# Side-chain changes in a minibinder against a bacterial thioesterase

The target is a bacterial thioesterase, an enzyme that hydrolyses thioester bonds. The site spans several strands and their neighbouring loops, where small nonpolar side chains lie among positively charged ones.

Target sequence: MPFVHEVEVLEADIDNLGHASNLVYLRWVQDAALAHSTALGFSEQAYLARGQAWVVRKHEIEYLRATVAGDRLRIETRVTTMKAANSLRKTEIYRASELVCRASTDWVYVDLARGRPARIPDDMRSAFPLEP

Starting minibinder, 93 residues: MSIEEHIQKVLDLLEKLNPGGLEVEAFEIGDNYADMLFRQGDKEVEVKVEYANNAETEEELDRQKIDFMEMVDEHIKFAFGIELDLEELLAEQ

Predicted starting complex, target first:
Amino acid sequence: MPFVHEVEVLEADIDNLGHASNLVYLRWVQDAALAHSTALGFSEQAYLARGQAWVVRKHEIEYLRATVAGDRLRIETRVTTMKAANSLRKTEIYRASELVCRASTDWVYVDLARGRPARIPDDMRSAFPLEP
Amino acid sequence: MSIEEHIQKVLDLLEKLNPGGLEVEAFEIGDNYADMLFRQGDKEVEVKVEYANNAETEEELDRQKIDFMEMVDEHIKFAFGIELDLEELLAEQ
């Protein structure tokens, strides 16, 4: 079962065209990923305490339907693979039953002091269910 | 084949295949680490990968070999943007 994160489209999210900005969808994708890891016990603060972080190497994102202020969105996110220092995450954003955005995100785990890839800790690896 | 022998063969194969113009300038294989110097053009990057060297089963050994390869791949992608063919590197040399 993917992790569910819910968002309401705000007036502040709306661009000059009267719809949610493309940049906001990307923020929602990343917010959902952080909410998921936080629910599993790995908050931003927990990562920083280890001197480590997940950084995005690549996003692929499809904007399928425009959204407007007041729309209620259900964001489903899941980790599909986890290698020694890398994970792939898939995210789908729905308005009711309608898919409005789809993303695939390639995350790298890094040691902040060294600025280099770091091995995903065993406790973290065990905590994330893999949903191919 | 031992984890050390696996690492040596991988480095030999990287030197031979030269993927993306990547060169292996130098390396040292210790009991629980490999310290490697990679170069692409004018850019040199030292990569040190720690690895487990305590397998008691074939399954553990295979996992440790894959783990080493994934770490090297990630470091090389991060430093140079080169994506390794891990199946080719894990296959017969």
């Amino acid at each position: 079962m993917p992790f569910v994160h819910e968002v309401e489209v705000l007036e502040a999210d709306i661009d000059n065209l009267g719809h949610a900005s493309n940049l906001v969808y990307l923020r929602w994708v990343q917010d959902a990923a952080l909410a998921h890891s936080t629910a599993l016990g790995f908050s931003e603060q927990a990562y920083l305490a280890r001197g480590q972080a997940w950084v995005v190497r690549k996003h692929e994102i499809e904007y399928l339907r425009a959204t407007v202020a007041g729309d209620r969105l259900r964001i489903e996110t899941r980790v599909t693979t986890m290698k020694a220092a890398n994970s792939l995450r898939k995210t789908e954003i729905y308005r009711a039953s309608e898919l409005v955005c789809r993303a695939s995100t390639d995350w790298v785990y890094v040691d902040l002091a060294r600025g280099r890839p770091a091995r995903i800790p065993d406790d973290m690896r065990s905590a994330f269910p893999l949903e191919p | 084949m031992s984890i050390e022998e696996h690492i040596q063969k991988v480095l030999d194969l990287l030197e031979k295949l030269n993927p993306g113009g990547l060169e292996v300038e130098a390396f040292e294989i210790g009991d629980n680490y490999a310290d490697m110097l990679f170069r692409q053009g004018d850019k040199e990057v030292e990569v040190k990968v720690e690895y487990a060297n305590n397998a008691e089963t074939e399954e553990e050994l295979d996992r440790q070999k894959i783990d080493f390869m994934e770490m090297v791949d990630e470091h090389i992608k991060f430093a140079f943007g080169i994506e390794l063919d891990l199946e080719e590197l894990l296959a017969e040399q």

The binder meets this surface mainly through its second helix, while Glu46 and Glu50 in its third strand make backbone hydrogen bonds to target Arg116 and Arg119, respectively. All structures and outcomes here reflect a model's prediction of the interface, and none is measured at the bench. Each mutant is made from the running best and compared with it.

## Mutant 1

The first change is phenylalanine 78 to tryptophan, in the binder's second helix, where the phenyl ring rests against target Gly115 and Pro117. The mutant is predicted to bind better and becomes the running best. Trp78 keeps both contacts, reaches target Val108, Val110 and Arg116, and hydrogen-bonds to the Gly115 backbone. The indole probably helps by covering more nonpolar surface and supplying an NH that phenylalanine lacks.

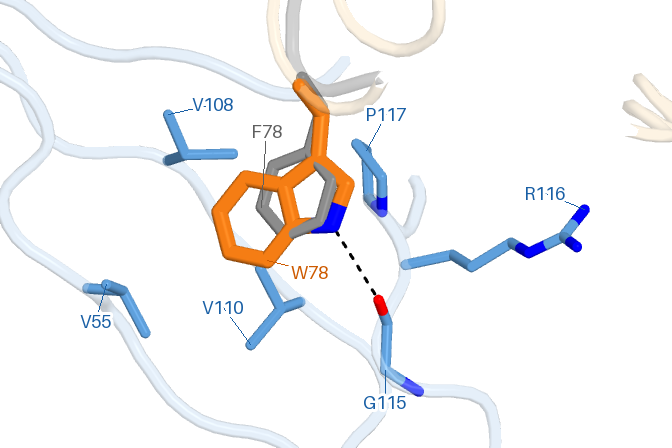
Phenylalanine 78 (gray) to tryptophan (orange), with target residues in blue, including Val108, Val110, Gly115 and Pro117. Only one of the repeated predictions is pictured each time, with dashes for its possible hydrogen bonds; the text goes by what most predictions agree on, which may be fewer bonds.

## Mutant 2

Aspartate 62 to glutamate lengthens a second-helix side chain that has no stable contact with the target. Predicted affinity increases, and the change is carried forward. Glu62 makes no lasting contact either, although binder Glu74 gains a hydrogen bond to target Asn86. The benefit may be indirect, since glutamate favors helices more than aspartate does.

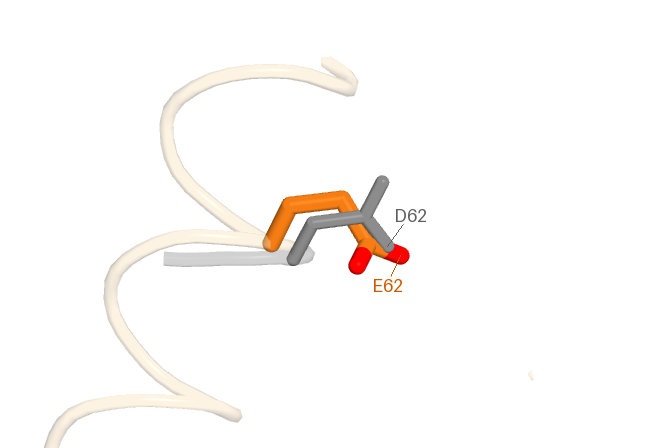
Aspartate 62 to glutamate, with no target residue close enough to draw.

## Mutant 3

Aspartate 67 to tyrosine replaces a second-helix residue that lies against target Arg119 and forms a salt bridge with it. This mutant comes out behind in the prediction. Tyr67 contacts target Ala84 and Arg119, but the salt bridge disappears, as does binder Glu50's backbone hydrogen bond to Arg119. Added packing apparently cannot replace these polar interactions.

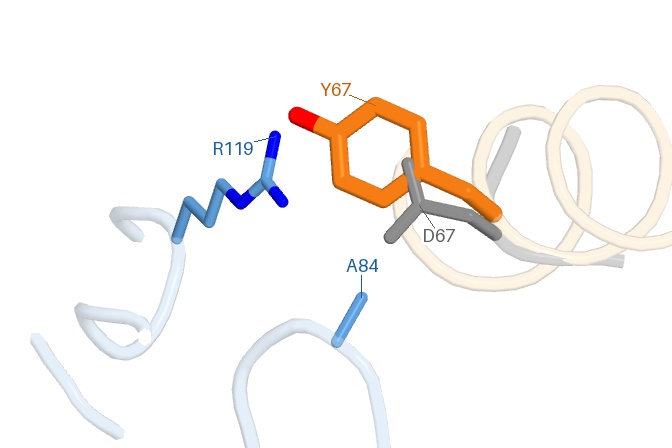
Aspartate 67 to tyrosine, beside target Ala84 and Arg119.

## Mutant 4

In the second helix, binder Glu74 forms a salt bridge with target Arg57, hydrogen-bonds to Asn86, and packs against Ala85, Asn86, Val108 and Pro117. Changing glutamate 74 to asparagine gives a poorer predicted binder. Asn74 hydrogen-bonds to Arg57 and Asn86 but loses the salt bridge and the Val108 contact. Its remaining interactions may not repay the cost of taking a polar amide out of water.

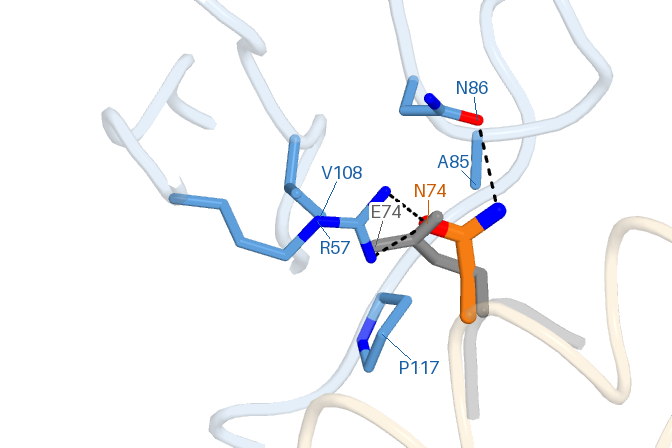
Glutamate 74 to asparagine, among target Arg57, Ala85, Asn86, Val108 and Pro117.

## Mutant 5

Histidine 75 to valine alters the next residue along the helix, which leans on target Pro117. The change is predicted to be harmful. Val75 only grazes the proline, suggesting that a short, branched side chain cannot cover it as the flat histidine ring does.

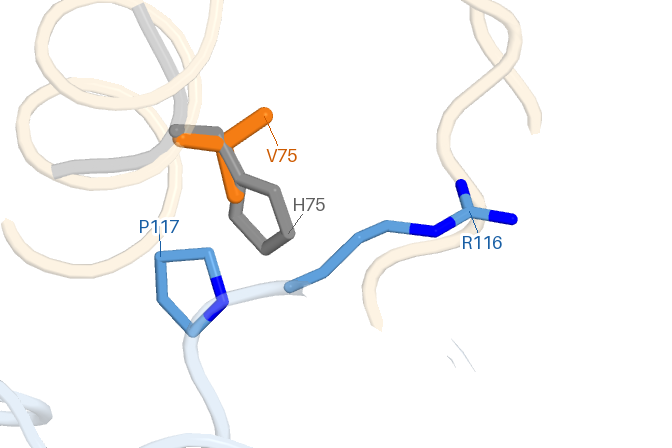
Histidine 75 to valine, near target Arg116 and Pro117.

## Mutant 6

Glutamate 50 to aspartate shortens the third-strand residue that makes a backbone hydrogen bond to target Arg119. Predicted affinity is essentially unchanged, and the running best keeps Glu50. Asp50 makes the same bond, which seems insensitive to this difference in length.

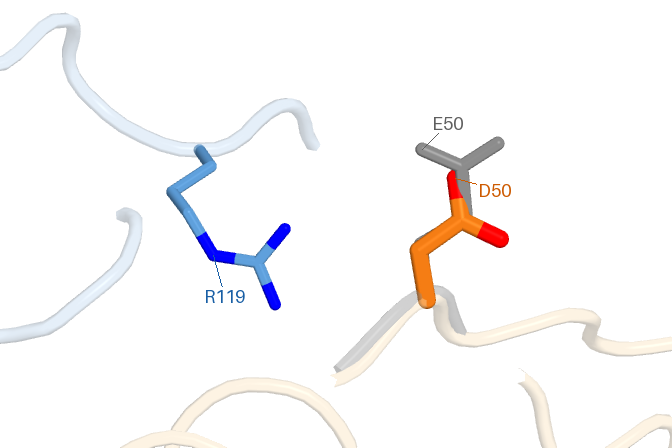
Glutamate 50 to aspartate, with target Arg119.

## Mutant 7

Glutamate 74 to leucine puts a hydrocarbon in place of the binder's acidic partner for target Arg57 and Asn86. The mutant is predicted to bind worse. Leu74 still touches target Ala85, Asn86, Val108 and Pro117 but makes neither polar interaction, while binder Glu83 pairs with Arg57. Leucine may fit poorly because it keeps bulk beside polar groups without bonding to them.

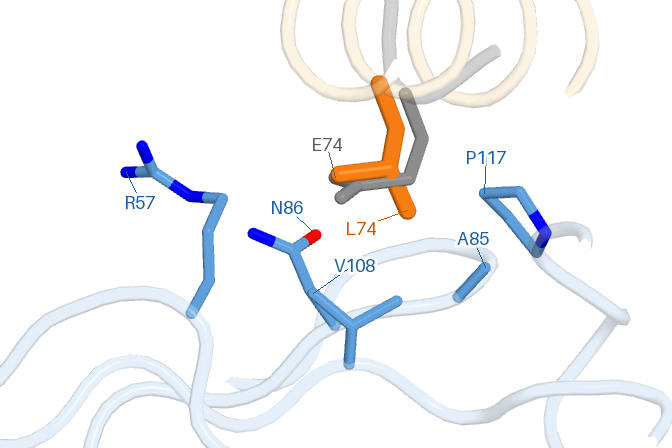
Glutamate 74 to leucine, among target Arg57, Ala85, Asn86, Val108 and Pro117.

## Mutant 8

Valine 45 to glutamate adds a charge to the third strand, where the valine just brushes target Arg116. The prediction places this mutant about level with the running best, and it is not retained. Glu45 forms a salt bridge with Arg116, whose benefit may be offset by the cost of displacing water from both charges.

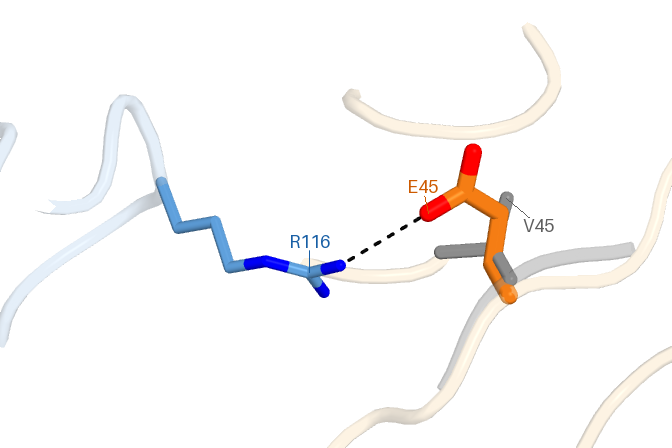
Valine 45 to glutamate, beside target Arg116.

## Mutant 9

Binder Glu70, in the second helix, sits against target loop residues Lys83 and Ala84 and hydrogen-bonds to the Ala84 backbone. On changing glutamate 70 to tyrosine, predicted affinity decreases sharply. Tyr70 retains only the Lys83 contact, and binder Glu74 loses its hydrogen bond to target Asn86. The ring probably cannot reproduce the carboxylate's hold on the loop backbone.

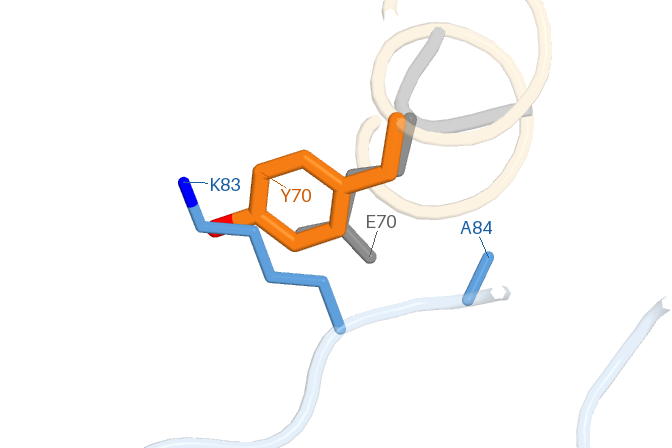
Glutamate 70 to tyrosine, with target Lys83 and Ala84.

## Mutant 10

Glutamate 70 to isoleucine substitutes a branched, nonpolar side chain for the same partner of target Lys83 and Ala84. The result is a far poorer predicted binder. The model gives no reliable pose, so the new contacts are unknown. Isoleucine's side chain cannot accept a hydrogen bond from the target backbone, which plausibly contributes.

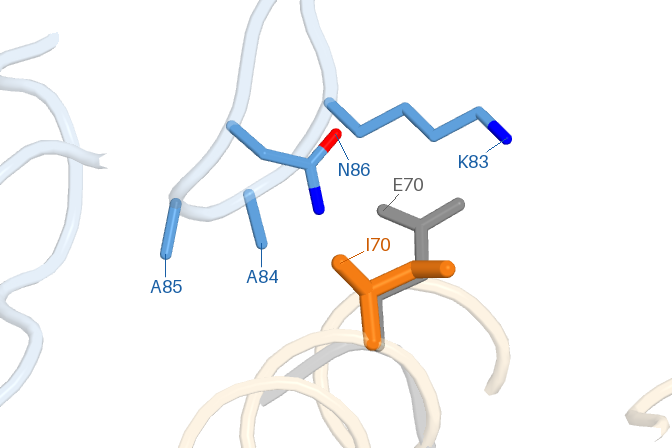
Glutamate 70 to isoleucine, with target Lys83, Ala84, Ala85 and Asn86.

## Mutant 11

Tryptophan 78 to histidine shrinks the binder ring that covers target Val108, Val110 and Pro117 and hydrogen-bonds to the Gly115 backbone. This mutant comes out far behind in the prediction. His78 preserves the hydrogen bond and the proline contact but loses both valines. Nonpolar coverage therefore appears to be much of what tryptophan provides.

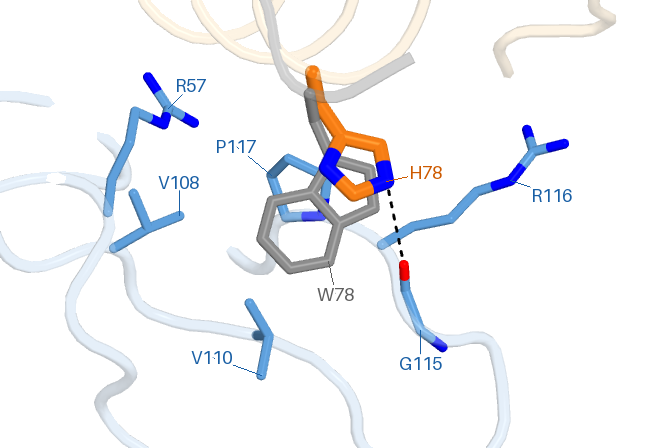
Tryptophan 78 to histidine, with target residues including Val108, Val110, Gly115 and Pro117.

## Mutant 12

Glutamate 70 to aspartate keeps the binder's charge against target Lys83 and Ala84 while removing one methylene group. Predicted affinity decreases. Asp70 retains both contacts and the hydrogen bond to the Ala84 backbone, so the contacts alone do not explain the decline. Glutamate's extra reach may allow better geometry.

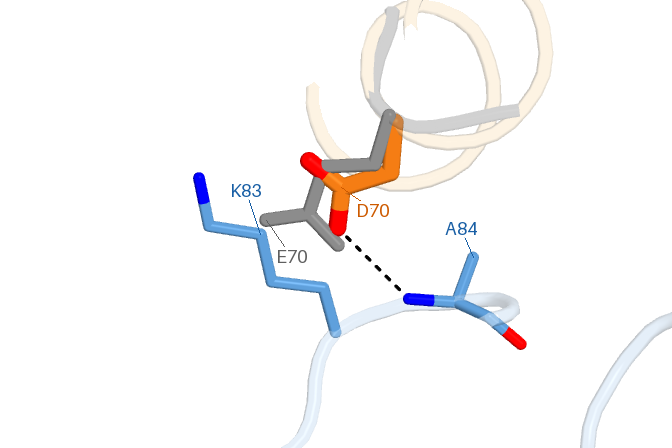
Glutamate 70 to aspartate, with target Lys83 and Ala84.

## Mutant 13

Lysine 77 to tyrosine removes a second-helix positive charge that lies against the similarly charged target Arg57. The mutant is predicted to bind much worse. Tyr77 still contacts Arg57, and nothing in the contacts accounts for so large a loss. A rigid ring may be harder to accommodate here than a flexible chain.

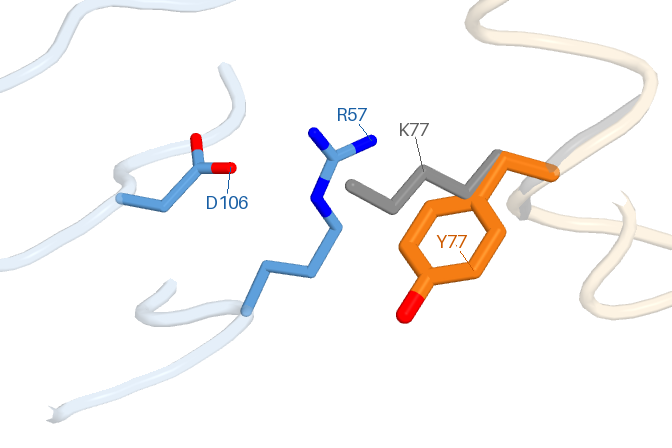
Lysine 77 to tyrosine, near target Arg57 and Asp106.

## Mutant 14

Glutamate 74 to alanine leaves only a methyl group where the binder bonds to target Arg57 and Asn86 and touches Ala85, Val108 and Pro117. The change is predicted to be helpful and joins Trp78 and Glu62 in the running best. Ala74 contacts only Pro117, but other binder residues gain partners: His75 meets target Arg116, Trp78 reaches target Val55, and Glu83 forms a salt bridge with target Arg57.

A small, helix-favoring residue may let its neighbours settle closer than asparagine or leucine allows. The Glu83 bridge is unlikely to be the whole explanation, since it also appears with leucine.

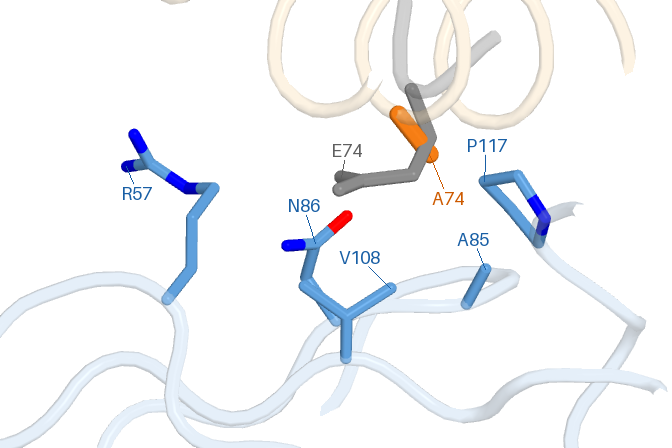
Glutamate 74 to alanine, among target Arg57, Ala85, Asn86, Val108 and Pro117.

## Mutant 15

Glycine 30 to tyrosine adds a ring at a binder loop position with no persistent target contact. The mutant is a poorer predicted binder. Tyr30 also stays off the target, yet binder His75 loses target Arg116, binder Asp85 loses a salt bridge with target Lys83, and binder Lys77 approaches that same positive charge. Losing glycine's flexibility may disturb the interface from a distance.

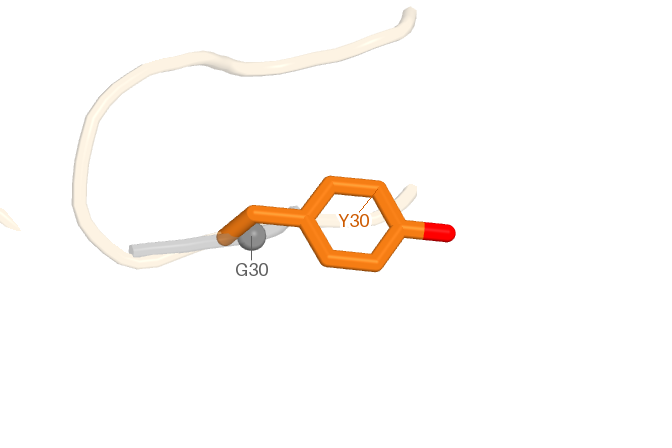
Glycine 30 to tyrosine, with no target residue near enough to show.

## Mutant 16

Aspartate 67 to leucine exchanges the binder's salt-bridge partner for target Arg119 for a nonpolar residue. Predicted affinity decreases. Leu67 only skims target Ala84, Arg119 and Arg125, and binder Glu50 loses its backbone hydrogen bond, although binder Lys77 pairs with target Asp106. Together with the tyrosine mutant, this suggests that Asp67 helps hold Arg119 in place.

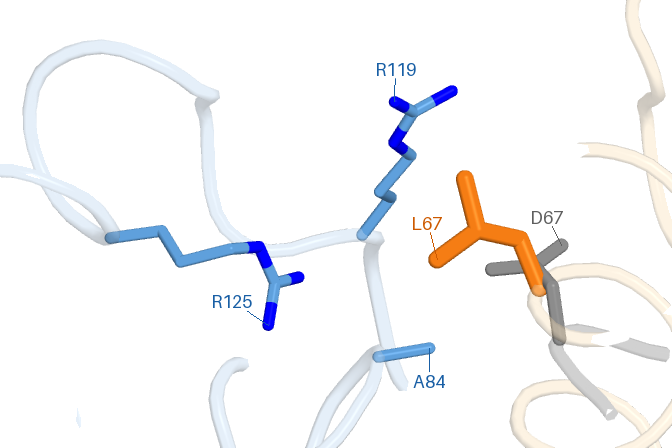
Aspartate 67 to leucine, near target Ala84, Arg119 and Arg125.

## Mutant 17

Glutamate 15 to lysine reverses a first-helix charge that has no lasting contact with the target. The change is predicted to be harmless but offers no gain and is not kept. Lys15 likewise finds no target partner, and binder His75 loses its contact with target Arg116 at no apparent cost.

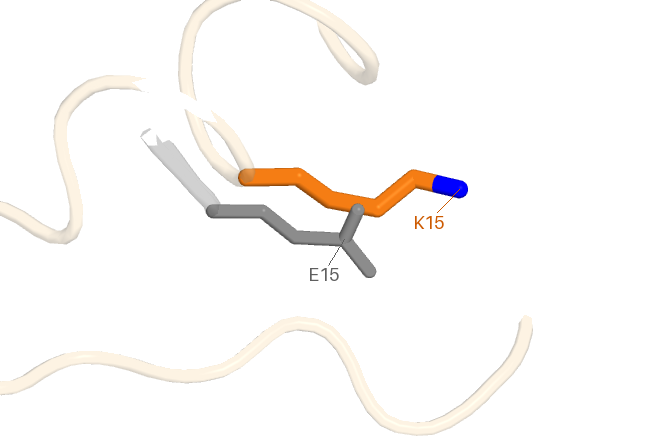
Glutamate 15 to lysine, with no target residue close enough to draw.

## Mutant 18

Asparagine 18 to glycine removes a binder loop side chain that lacks a stable target contact. Predicted affinity stays about the same, and the running best stands. Gly18 makes no steady contact either. Binder His75 again parts from target Arg116, suggesting that this contact matters little by itself.

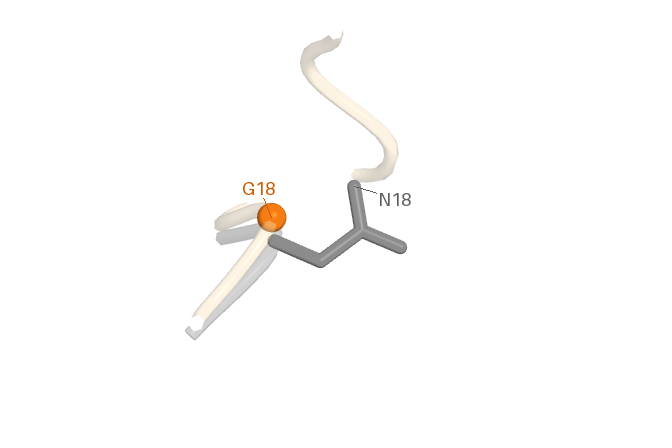
Asparagine 18 to glycine, with no target residue near enough to show.

## Mutant 19

Lysine 77 to glutamate reverses the binder charge lying against target Arg57. The mutant comes out roughly even in the prediction and is not adopted. Glu77 keeps the contact and adds a salt bridge, while binder Trp78 gains packing against target Gly115. These gains may be cancelled as binder Met71 loses target Ala85 and binder Asp85 loses its bridge to target Lys83.

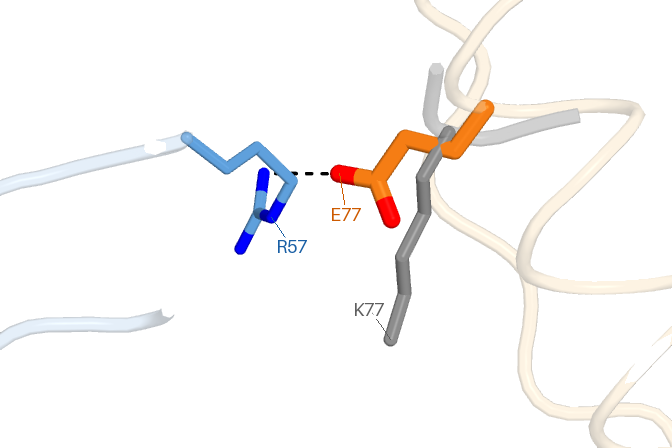
Lysine 77 to glutamate, beside target Arg57.

## What the target favors

The overall best design carries phenylalanine 78 to tryptophan, aspartate 62 to glutamate and glutamate 74 to alanine. It is predicted to bind far better than the starting design, and its interface is modelled with confidence.

Final sequence: MSIEEHIQKVLDLLEKLNPGGLEVEAFEIGDNYADMLFRQGDKEVEVKVEYANNAETEEELERQKIDFMEMVDAHIKWAFGIELDLEELLAEQ

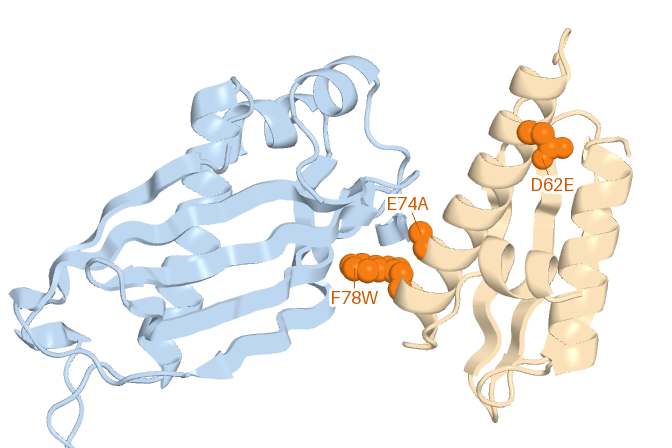
The final complex, with the target in pale blue, the binder in pale orange and the side chains that differ from the start as orange spheres.

The predictions favor an interface carried by the binder's second helix. Its nonpolar core does best with tryptophan at 78 over target Val55, Val108, Val110 and Pro117, a histidine ring at 75 against that proline, and a small alanine at 74. Its preferred polar anchors are glutamate at 70, reaching the backbone of target Ala84, and aspartate at 67, paired with target Arg119. Glutamate is also favored at 62, away from the contact surface. Binder Met71 adds packing, and binder Glu83 and Asp85 add salt bridges, but these positions are untested.

The predictions argue against shrinking the rings at binder positions 75 and 78, neutralizing 67, shortening or neutralizing 70, placing asparagine or leucine at 74, and introducing tyrosine at 77 or 30. Although the site is rich in positive charge, extra salt bridges from 45 or 77 bring no predicted gain, so close fit and well-placed acids appear to matter more than added negative charge.